Biochemist: The target is a DUF2442 domain-containing protein from Candidatus Aeolococcus gillhamiae: MWGYRMVDMEHVQVTAVHVLGHLRVRLMFSDGLIRDLDLGPLLDAAPAFARHRRDPTFFSRVRCQDGTIAWPDNTSLDSFVLHGGADPAAAPPPRLIGEHRPPVEVTG

The starting binder is a nanobody, numbered sequentially along its chain: QVQLVESGGGLVQPGGSLRLSCAASGFTFSSSDMSWVRQAPGEGFEWVSSISSDGNTYDGDSAKGRFTTSRDDAKNTLYLQMSNLQPEDTGVYYCATFYYIGNRLTGFSWGQGTQVTVSS

Computed backbone of the complex, before any changes:
């Protein structure tokens, strides 16, 4: 059985969001992870987000707020839902488009 | 502890029908929104349909005209009646529910899934 079963003892925060297209975002996390996500499967499946999936202008007004991403009506997606690494059994994941970490900066 | 157990999948020929069930426990089913999602081999998840606690249904493009979602709150069971199945409907079908703190989606639960295979 899959579901939300763990409290994340080290809470990773979203530090940046960029809209790549309708229902598609690039997220940067406090642990250095960068994820490109198709939020369509998640937002389609969650009836509370019907406006977001049907209205691209509203969707595009997403911003970082309190370590998560949020919309002007104060709906939000917890960073735990978006990060994918803490407990994949806790959620059906958003569709992963791409994932990478920035290269380690070399001084010298 | 939330449990969602899908059943009713199987092998069916094109044009055939199946009825999927999702037995739910560990939460107040009658006040929860429920969804069906599916995943074909090597592909991402695709939303199939949803039903609110009020009984209103919402269908994805793949479900319109062919699939009917219903719920029986007395039995804590979600159903998906599928008809006119085609090979592109092949995949694992999951039921899901969603958790909120206020307007923040904080998690979901979904089951292990049931396999639907449409093949001649």
């Amino acid at each position: 059985m899959w579901g939300y079963r763990m409290v994340d003892m080290e809470h990773v925060q979203v530090t940046a969001v960029h809209v790549l297209g309708h229902l598609r975002v690039r997220l940067m996390f406090s642990d250095g992870l960068i994820r490109d996500l198709d939020l369509g499967p998640l937002l389609d499946a969650a009836p509370a987000f019907a406006r977001h999936r049907r209205d691209p202008t509203f969707f595009s007004r997403v911003r970082c707020q309190d370590g998560t991403i949020a919309w002007p009506d104060n709906t939000s997606l917890d960073s735990f839902v978006l990060h994918g690494g803490a407990d994949p059994a806790a959620a059906p994941p958003p569709r992963l488009i791409g994932e990478h970490r920035p290269p380690v900066e070399v001084t010298g | 502890q939330v449990q969602l157990v899908e059943s009713g999948g199987g092998l069916v020929q094109p044009g055939g029908s199946l009825r999927l069930s999702c037995a739910a426990s560990g939460f107040t089913f009658s006040s929860s929104d429920m969804s069906w999602v599916r995943q074909a081999p090597g592909e991402g998840f695709e939303w199939v349909s949803s039903i609110s606690s009020d009984g209103n249904t919402y269908d994805g493009d793949s479900a319109k005209g062919r699939f009917t979602t219903s719920r029986d709150d007395a039995k804590n069971t979600l159903y998906l009646q599928m008809s006119n199945l085609q090979p592109e409907d092949t995949g694992v079908y999951y039921c899901a529910t969603f958790y909120y703190i206020g307007n923040r989606l904080t998690g979901f639960s979904w089951g292990q899934g049931t396999q639907v295979t449409v093949s001649s």

Where do they meet?

Structural biologist: All structures and binding changes here are predictions, not measurements. The binder's CDR3 loop pairs its backbone with target S76 and D78, setting its L105 against target L42, F49 and L77. Binder D33, S35, W47, S50, F98 and Y100 surround the target loop region from D44 to F49, while binder F108 and W110 cover target A91 and P92.

Biochemist: What comes of I to V at position 101 with T to R at position 106?

Structural biologist: A large predicted loss. Binder I101 has no stable contact, and T106 only grazes target D78, F80 and V81. Arginine might seem suited to that aspartate, but the variant has no reliable placement, and the old contacts don't explain why.

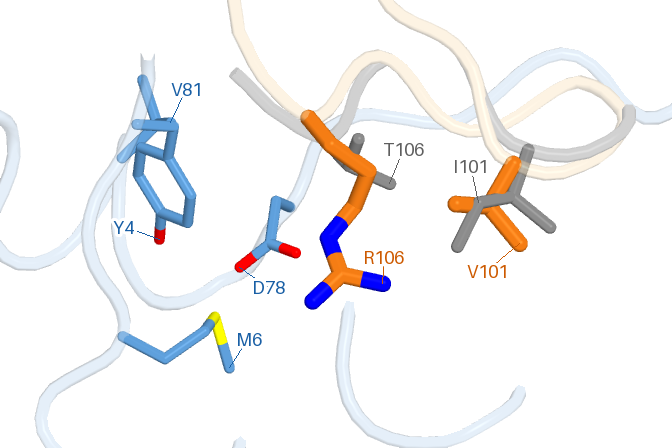
T to R at position 106 and I to V at position 101 near target D78 and V81, with old side chains gray, new ones orange and target residues blue. In every panel, a dashed line is a polar contact in that particular model; the text counts only contacts that most of the models share.

Biochemist: And T to D at position 106 with S to E at position 109?

Structural biologist: It is predicted to bind far worse than the start, with no dependable pose. Binder S109 has no regular partner. Aspartate at 106 could repel target D78, though neither substitution is tested alone.

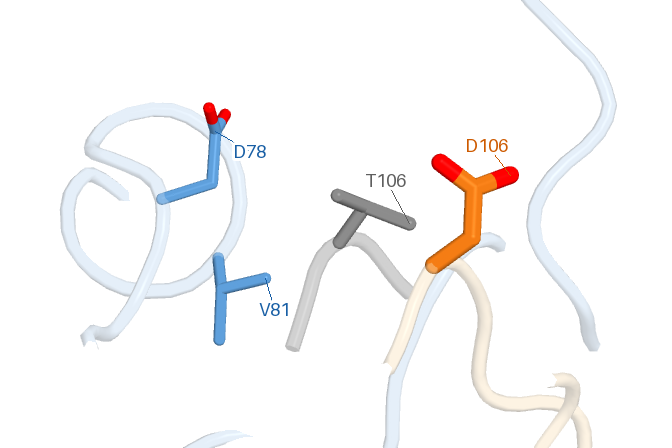
T to D at position 106, overlaid on the earlier pose beside target D78 and V81.

Biochemist: What about Y to G at position 100 with N to R at position 103?

Structural biologist: That comes out far behind in the prediction. Binder Y100 rests on target A48 and F49, and binder N103 on target T75. The variant lacks a convincing fit, perhaps because glycine removes the ring and loosens CDR3.

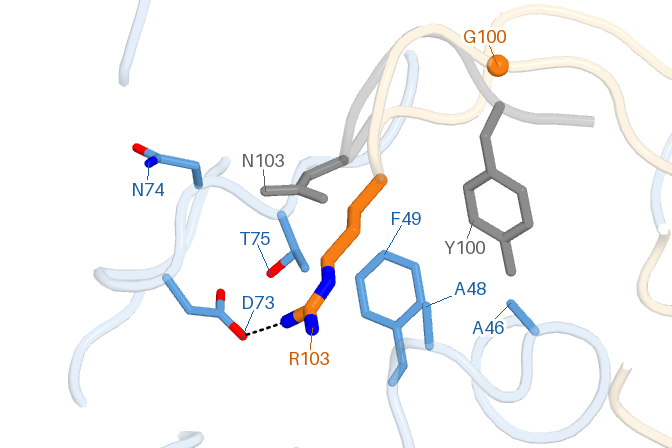
Y to G at position 100 and N to R at position 103, with target A48, F49 and T75.

Biochemist: How does F to V at position 98 fare with T to M at position 106?

Structural biologist: It gives a predicted gain and becomes the current lead. Valine keeps the phenylalanine's contact with target A46 but gives up A45, while methionine lies against target D78, which threonine only skims. Binder Y58 gains target A50. Binder R104 trades its salt bridge to target D78 for a hydrogen bond to S76 and contact with L77. Either substitution could be helping the loop settle.

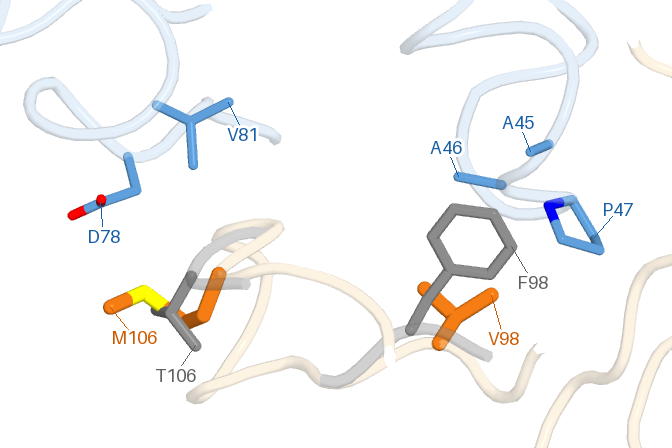
F to V at position 98 and T to M at position 106, with target A45, A46 and D78.

Biochemist: What of Y to G at position 58 with F to I at position 108?

Structural biologist: It is far inferior to the current lead by the score, and cannot be placed reliably. Binder Y58 covers target P47 and A50, and binder F108 covers target A45 and P92. Aromatic rings sit well against proline, so losing either could matter.

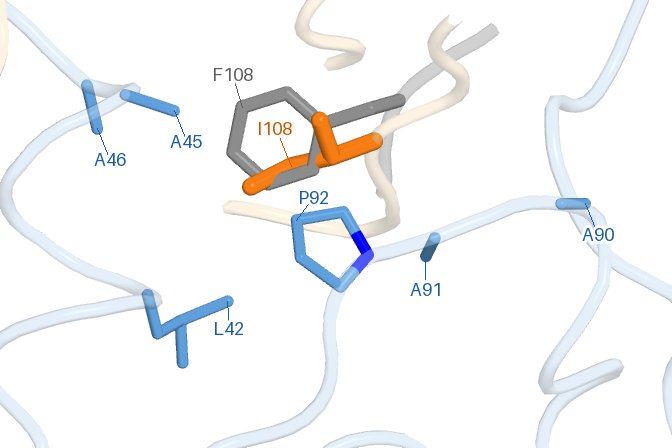
F to I at position 108, with target A45, A90 and P92.

Biochemist: And S to T at position 50 with R to G at position 104?

Structural biologist: The predicted loss is large, leaving no trustworthy pose. Binder S50 sits against target P47, where an extra methyl might crowd. Binder R104 runs along target S76, L77 and D78, and glycine would surrender that side-chain support.

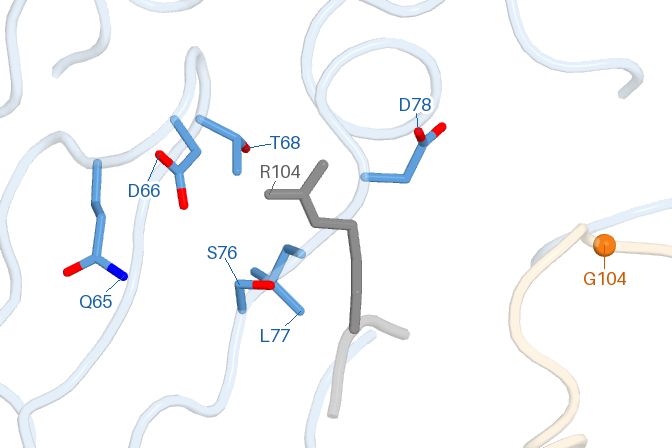
R to G at position 104, overlaid on the earlier pose beside target S76, L77 and D78.

Biochemist: What happens with N to K at position 103 and F to Y at position 108?

Structural biologist: This variant is predicted to bind far better and becomes the current lead. Lysine keeps the contacts with target T75 and S76, reaches N74, and hydrogen-bonds to the D73 backbone. Tyrosine retains the ring contacts with target A45 and P92 and adds hydrogen bonds to the L42 and A46 backbone. Binder Y100 also gains one to the backbone of target A48. Satisfying backbone polar groups plausibly helps, though the two contributions aren't separated.

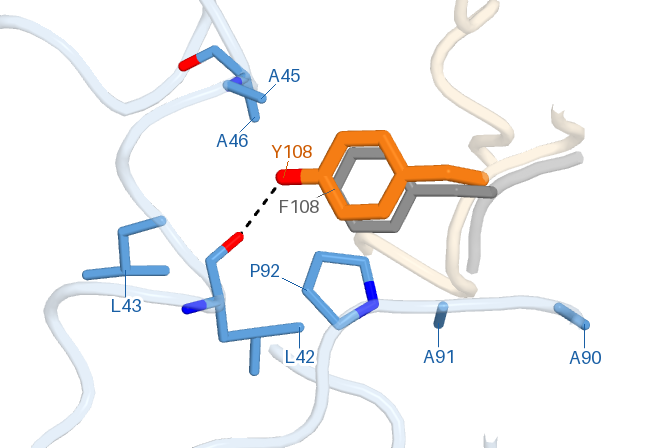
F to Y at position 108, with target L42, A45, A46 and P92.

Biochemist: How about Y to D at position 58 with L to S at position 105?

Structural biologist: It falls far behind the current lead in the prediction, without a credible pose. Binder L105 nestles among target L42, A46, F49 and L77, and binder Y58 lies on target P47 and A50. Small polar side chains probably suit neither nonpolar patch.

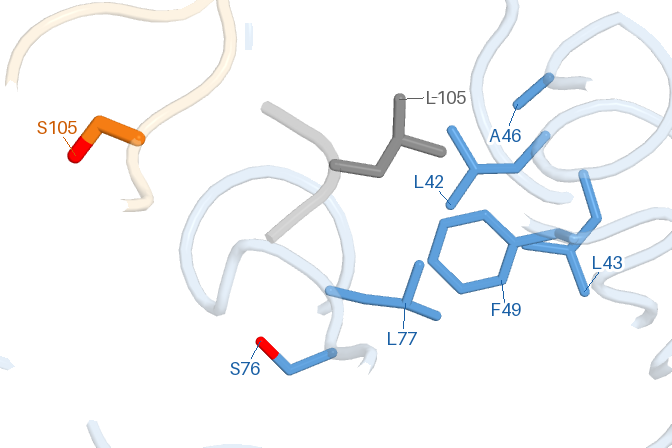
L to S at position 105, overlaid on the earlier pose among target L42, A46, F49 and L77.

Biochemist: And Y to D at position 99 with S to T at position 109?

Structural biologist: That is superior by the score, so both substitutions join the current lead. Position 99 has no lasting target contact before or after, and 109 still only brushes target A90. Binder Y108 gains contact with target A46, but the substituted residues' own contacts don't explain the result.

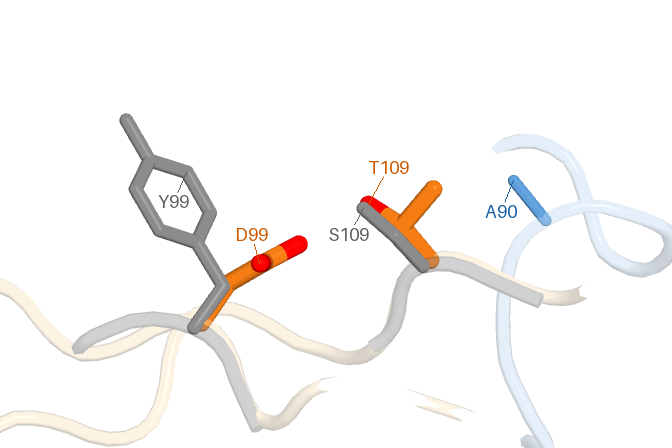
Y to D at position 99 and S to T at position 109, with target A90.

Biochemist: What does Y to D at position 100 do alongside L to I at position 105?

Structural biologist: Predicted binding is far worse, and the placement is uncertain. Aspartate removes the tyrosine that touches and hydrogen-bonds to target A48. Isoleucine stays hydrophobic but branches nearer the backbone, so it may fit poorly between target F49 and L77.

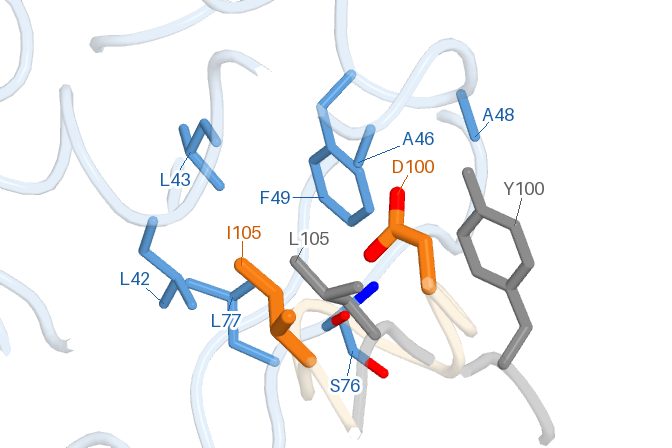
Y to D at position 100 and L to I at position 105, overlaid on the earlier pose near target A48, F49 and L77.

Biochemist: What about S to V at position 50 with G to T at position 107?

Structural biologist: A large predicted loss, with no settled pose. In the current lead, binder S50 hydrogen-bonds to the backbone of target A45, which valine's side chain cannot do. Binder G107 hardly meets target A91, but may allow a bend that threonine resists.

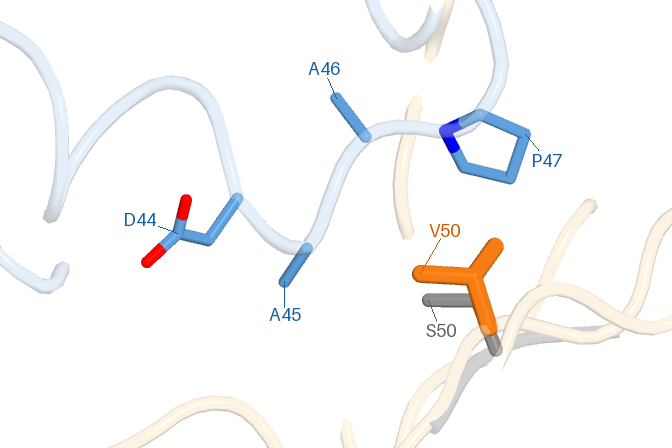
S to V at position 50, overlaid on the earlier pose beside target A45 and P47.

Biochemist: And Y to G at position 108 with T to S at position 109?

Structural biologist: By the score, it is far inferior. Glycine loses the tyrosine's hydrogen bonds and ring contacts, merely grazing target A91, and serine loses the faint touch on target A90. The binder shifts: its W110 reaches target A89, but its S35, Y58 and Y100 lose interactions with target A45, A50 and A48, respectively. This suggests that Y108 helps position the whole interface.

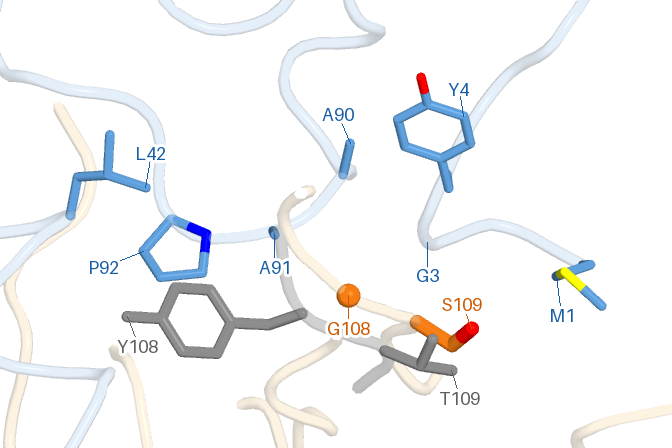
Y to G at position 108 and T to S at position 109, with target L42, A90, A91 and P92.

Biochemist: How does Y to G at position 100 fare with Y to R at position 108?

Structural biologist: It comes out far behind in the prediction and finds no reliable orientation. Both rings go, one from target A48 and one from target A45, A46 and P92. Arginine can donate hydrogen bonds, but its charge may be costly on that nonpolar surface.

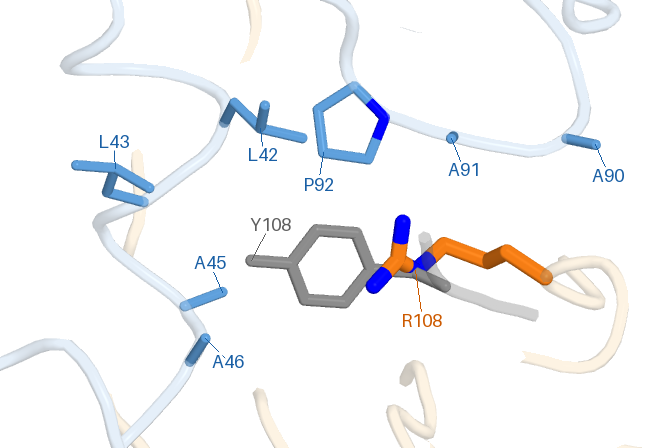
Y to R at position 108, overlaid on the earlier pose near target A45, A46 and P92.

Biochemist: What of Y to R at position 100 with L to F at position 105?

Structural biologist: It is predicted to bind far worse, with no clear pose. Phenylalanine may be too bulky for leucine's place among target L42, A46, F49 and L77, although losing the tyrosine at target A48 could also be responsible.

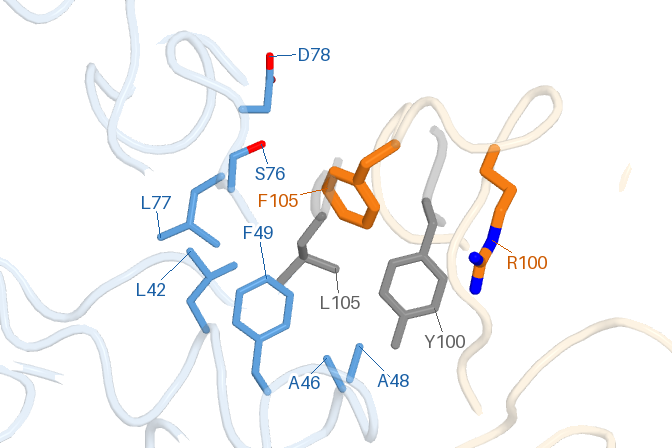
Y to R at position 100 and L to F at position 105, overlaid on the earlier pose near target L42, A48, F49 and L77.

Biochemist: And K to V at position 103 with L to T at position 105?

Structural biologist: The pair brings a large predicted loss and no dependable placement. Valine cannot supply lysine's side-chain hydrogen bond to target D73, and the smaller, polar threonine probably underfills leucine's hydrophobic site.

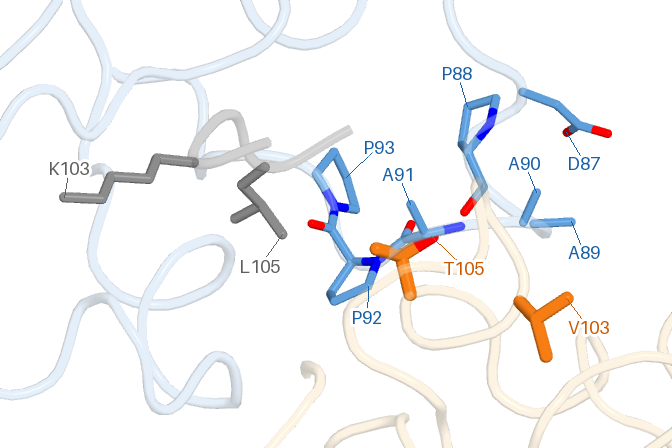
K to V at position 103 and L to T at position 105, overlaid on the earlier pose, with target D87 through P93.

Biochemist: What comes of K to N at position 103 with T to L at position 109?

Structural biologist: It is inferior to the current lead by the score. Asparagine keeps the backbone pairing with target S76 but loses the D73 hydrogen bond and the N74 and T75 contacts. Leucine lacks threonine's light touch on target A90. That fits a benefit from lysine's reach, without isolating it.

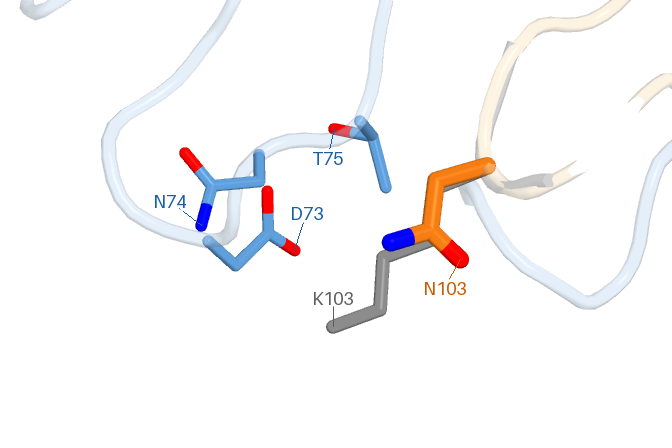
K to N at position 103, with target D73, N74 and T75.

Biochemist: And K to N at position 103 with R to F at position 104?

Structural biologist: Here the predicted loss is large. Both residues still lie along target N74 through D78, but their side-chain hydrogen bonds to D73 and S76 disappear. Target D78 also loses its backbone bond with binder L105 and its contact with binder M106. Since the previous variant shares N103 and suffers less, phenylalanine may be disturbing the pairing.

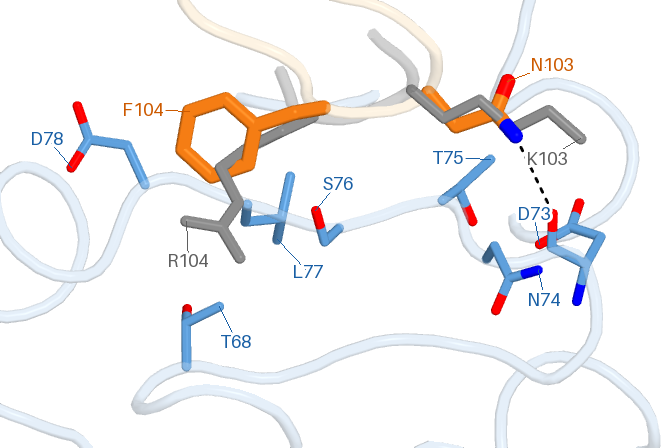
K to N at position 103 and R to F at position 104, with target D73 through D78.

Biochemist: Which design is best overall?

Structural biologist: The current lead, carrying V98, D99, K103, M106, Y108 and T109. It is predicted to bind far better than the start, with a confidently modelled interface. Its sequence is: QVQLVESGGGLVQPGGSLRLSCAASGFTFSSSDMSWVRQAPGEGFEWVSSISSDGNTYDGDSAKGRFTTSRDDAKNTLYLQMSNLQPEDTGVYYCATVDYIGKRLMGYTWGQGTQVTVSS

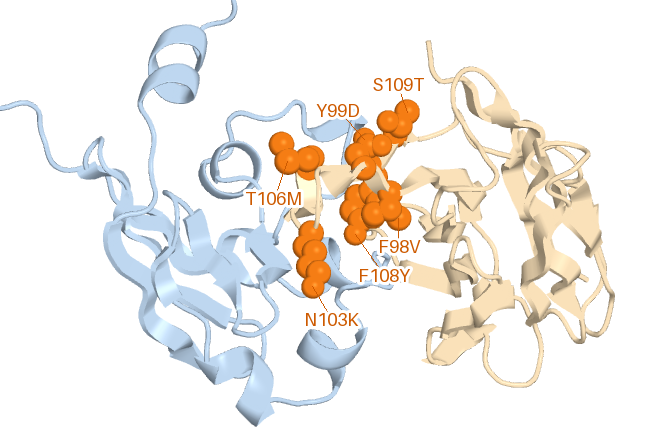
The final complex, with the target pale blue, the binder pale orange and side chains that differ from the start as orange spheres.

Biochemist: So what does this target want from a binder?

Structural biologist: The predictions favor a CDR3 that pairs its backbone with target S76 and D78 and places leucine at 105 among target L42, A46, F49 and L77. Beside it, they favor long hydrogen-bond donors: lysine at 103 for the target D73 backbone and arginine at 104 for target S76.

Along the target's alanine- and proline-rich surface, they favor side chains that combine close contact with hydrogen bonds to its backbone: tyrosines at binder 100 and 108, and small serine at 50. Binder Y58 adds aromatic cover over target P47 and A50, while V98 and M106 supply uncharged contacts.

They disfavor variants that strip those rings, reshape L105, replace R104 or G107, or put a charge at 106. Because the substitutions all come in pairs, each preference at a single position remains an inference.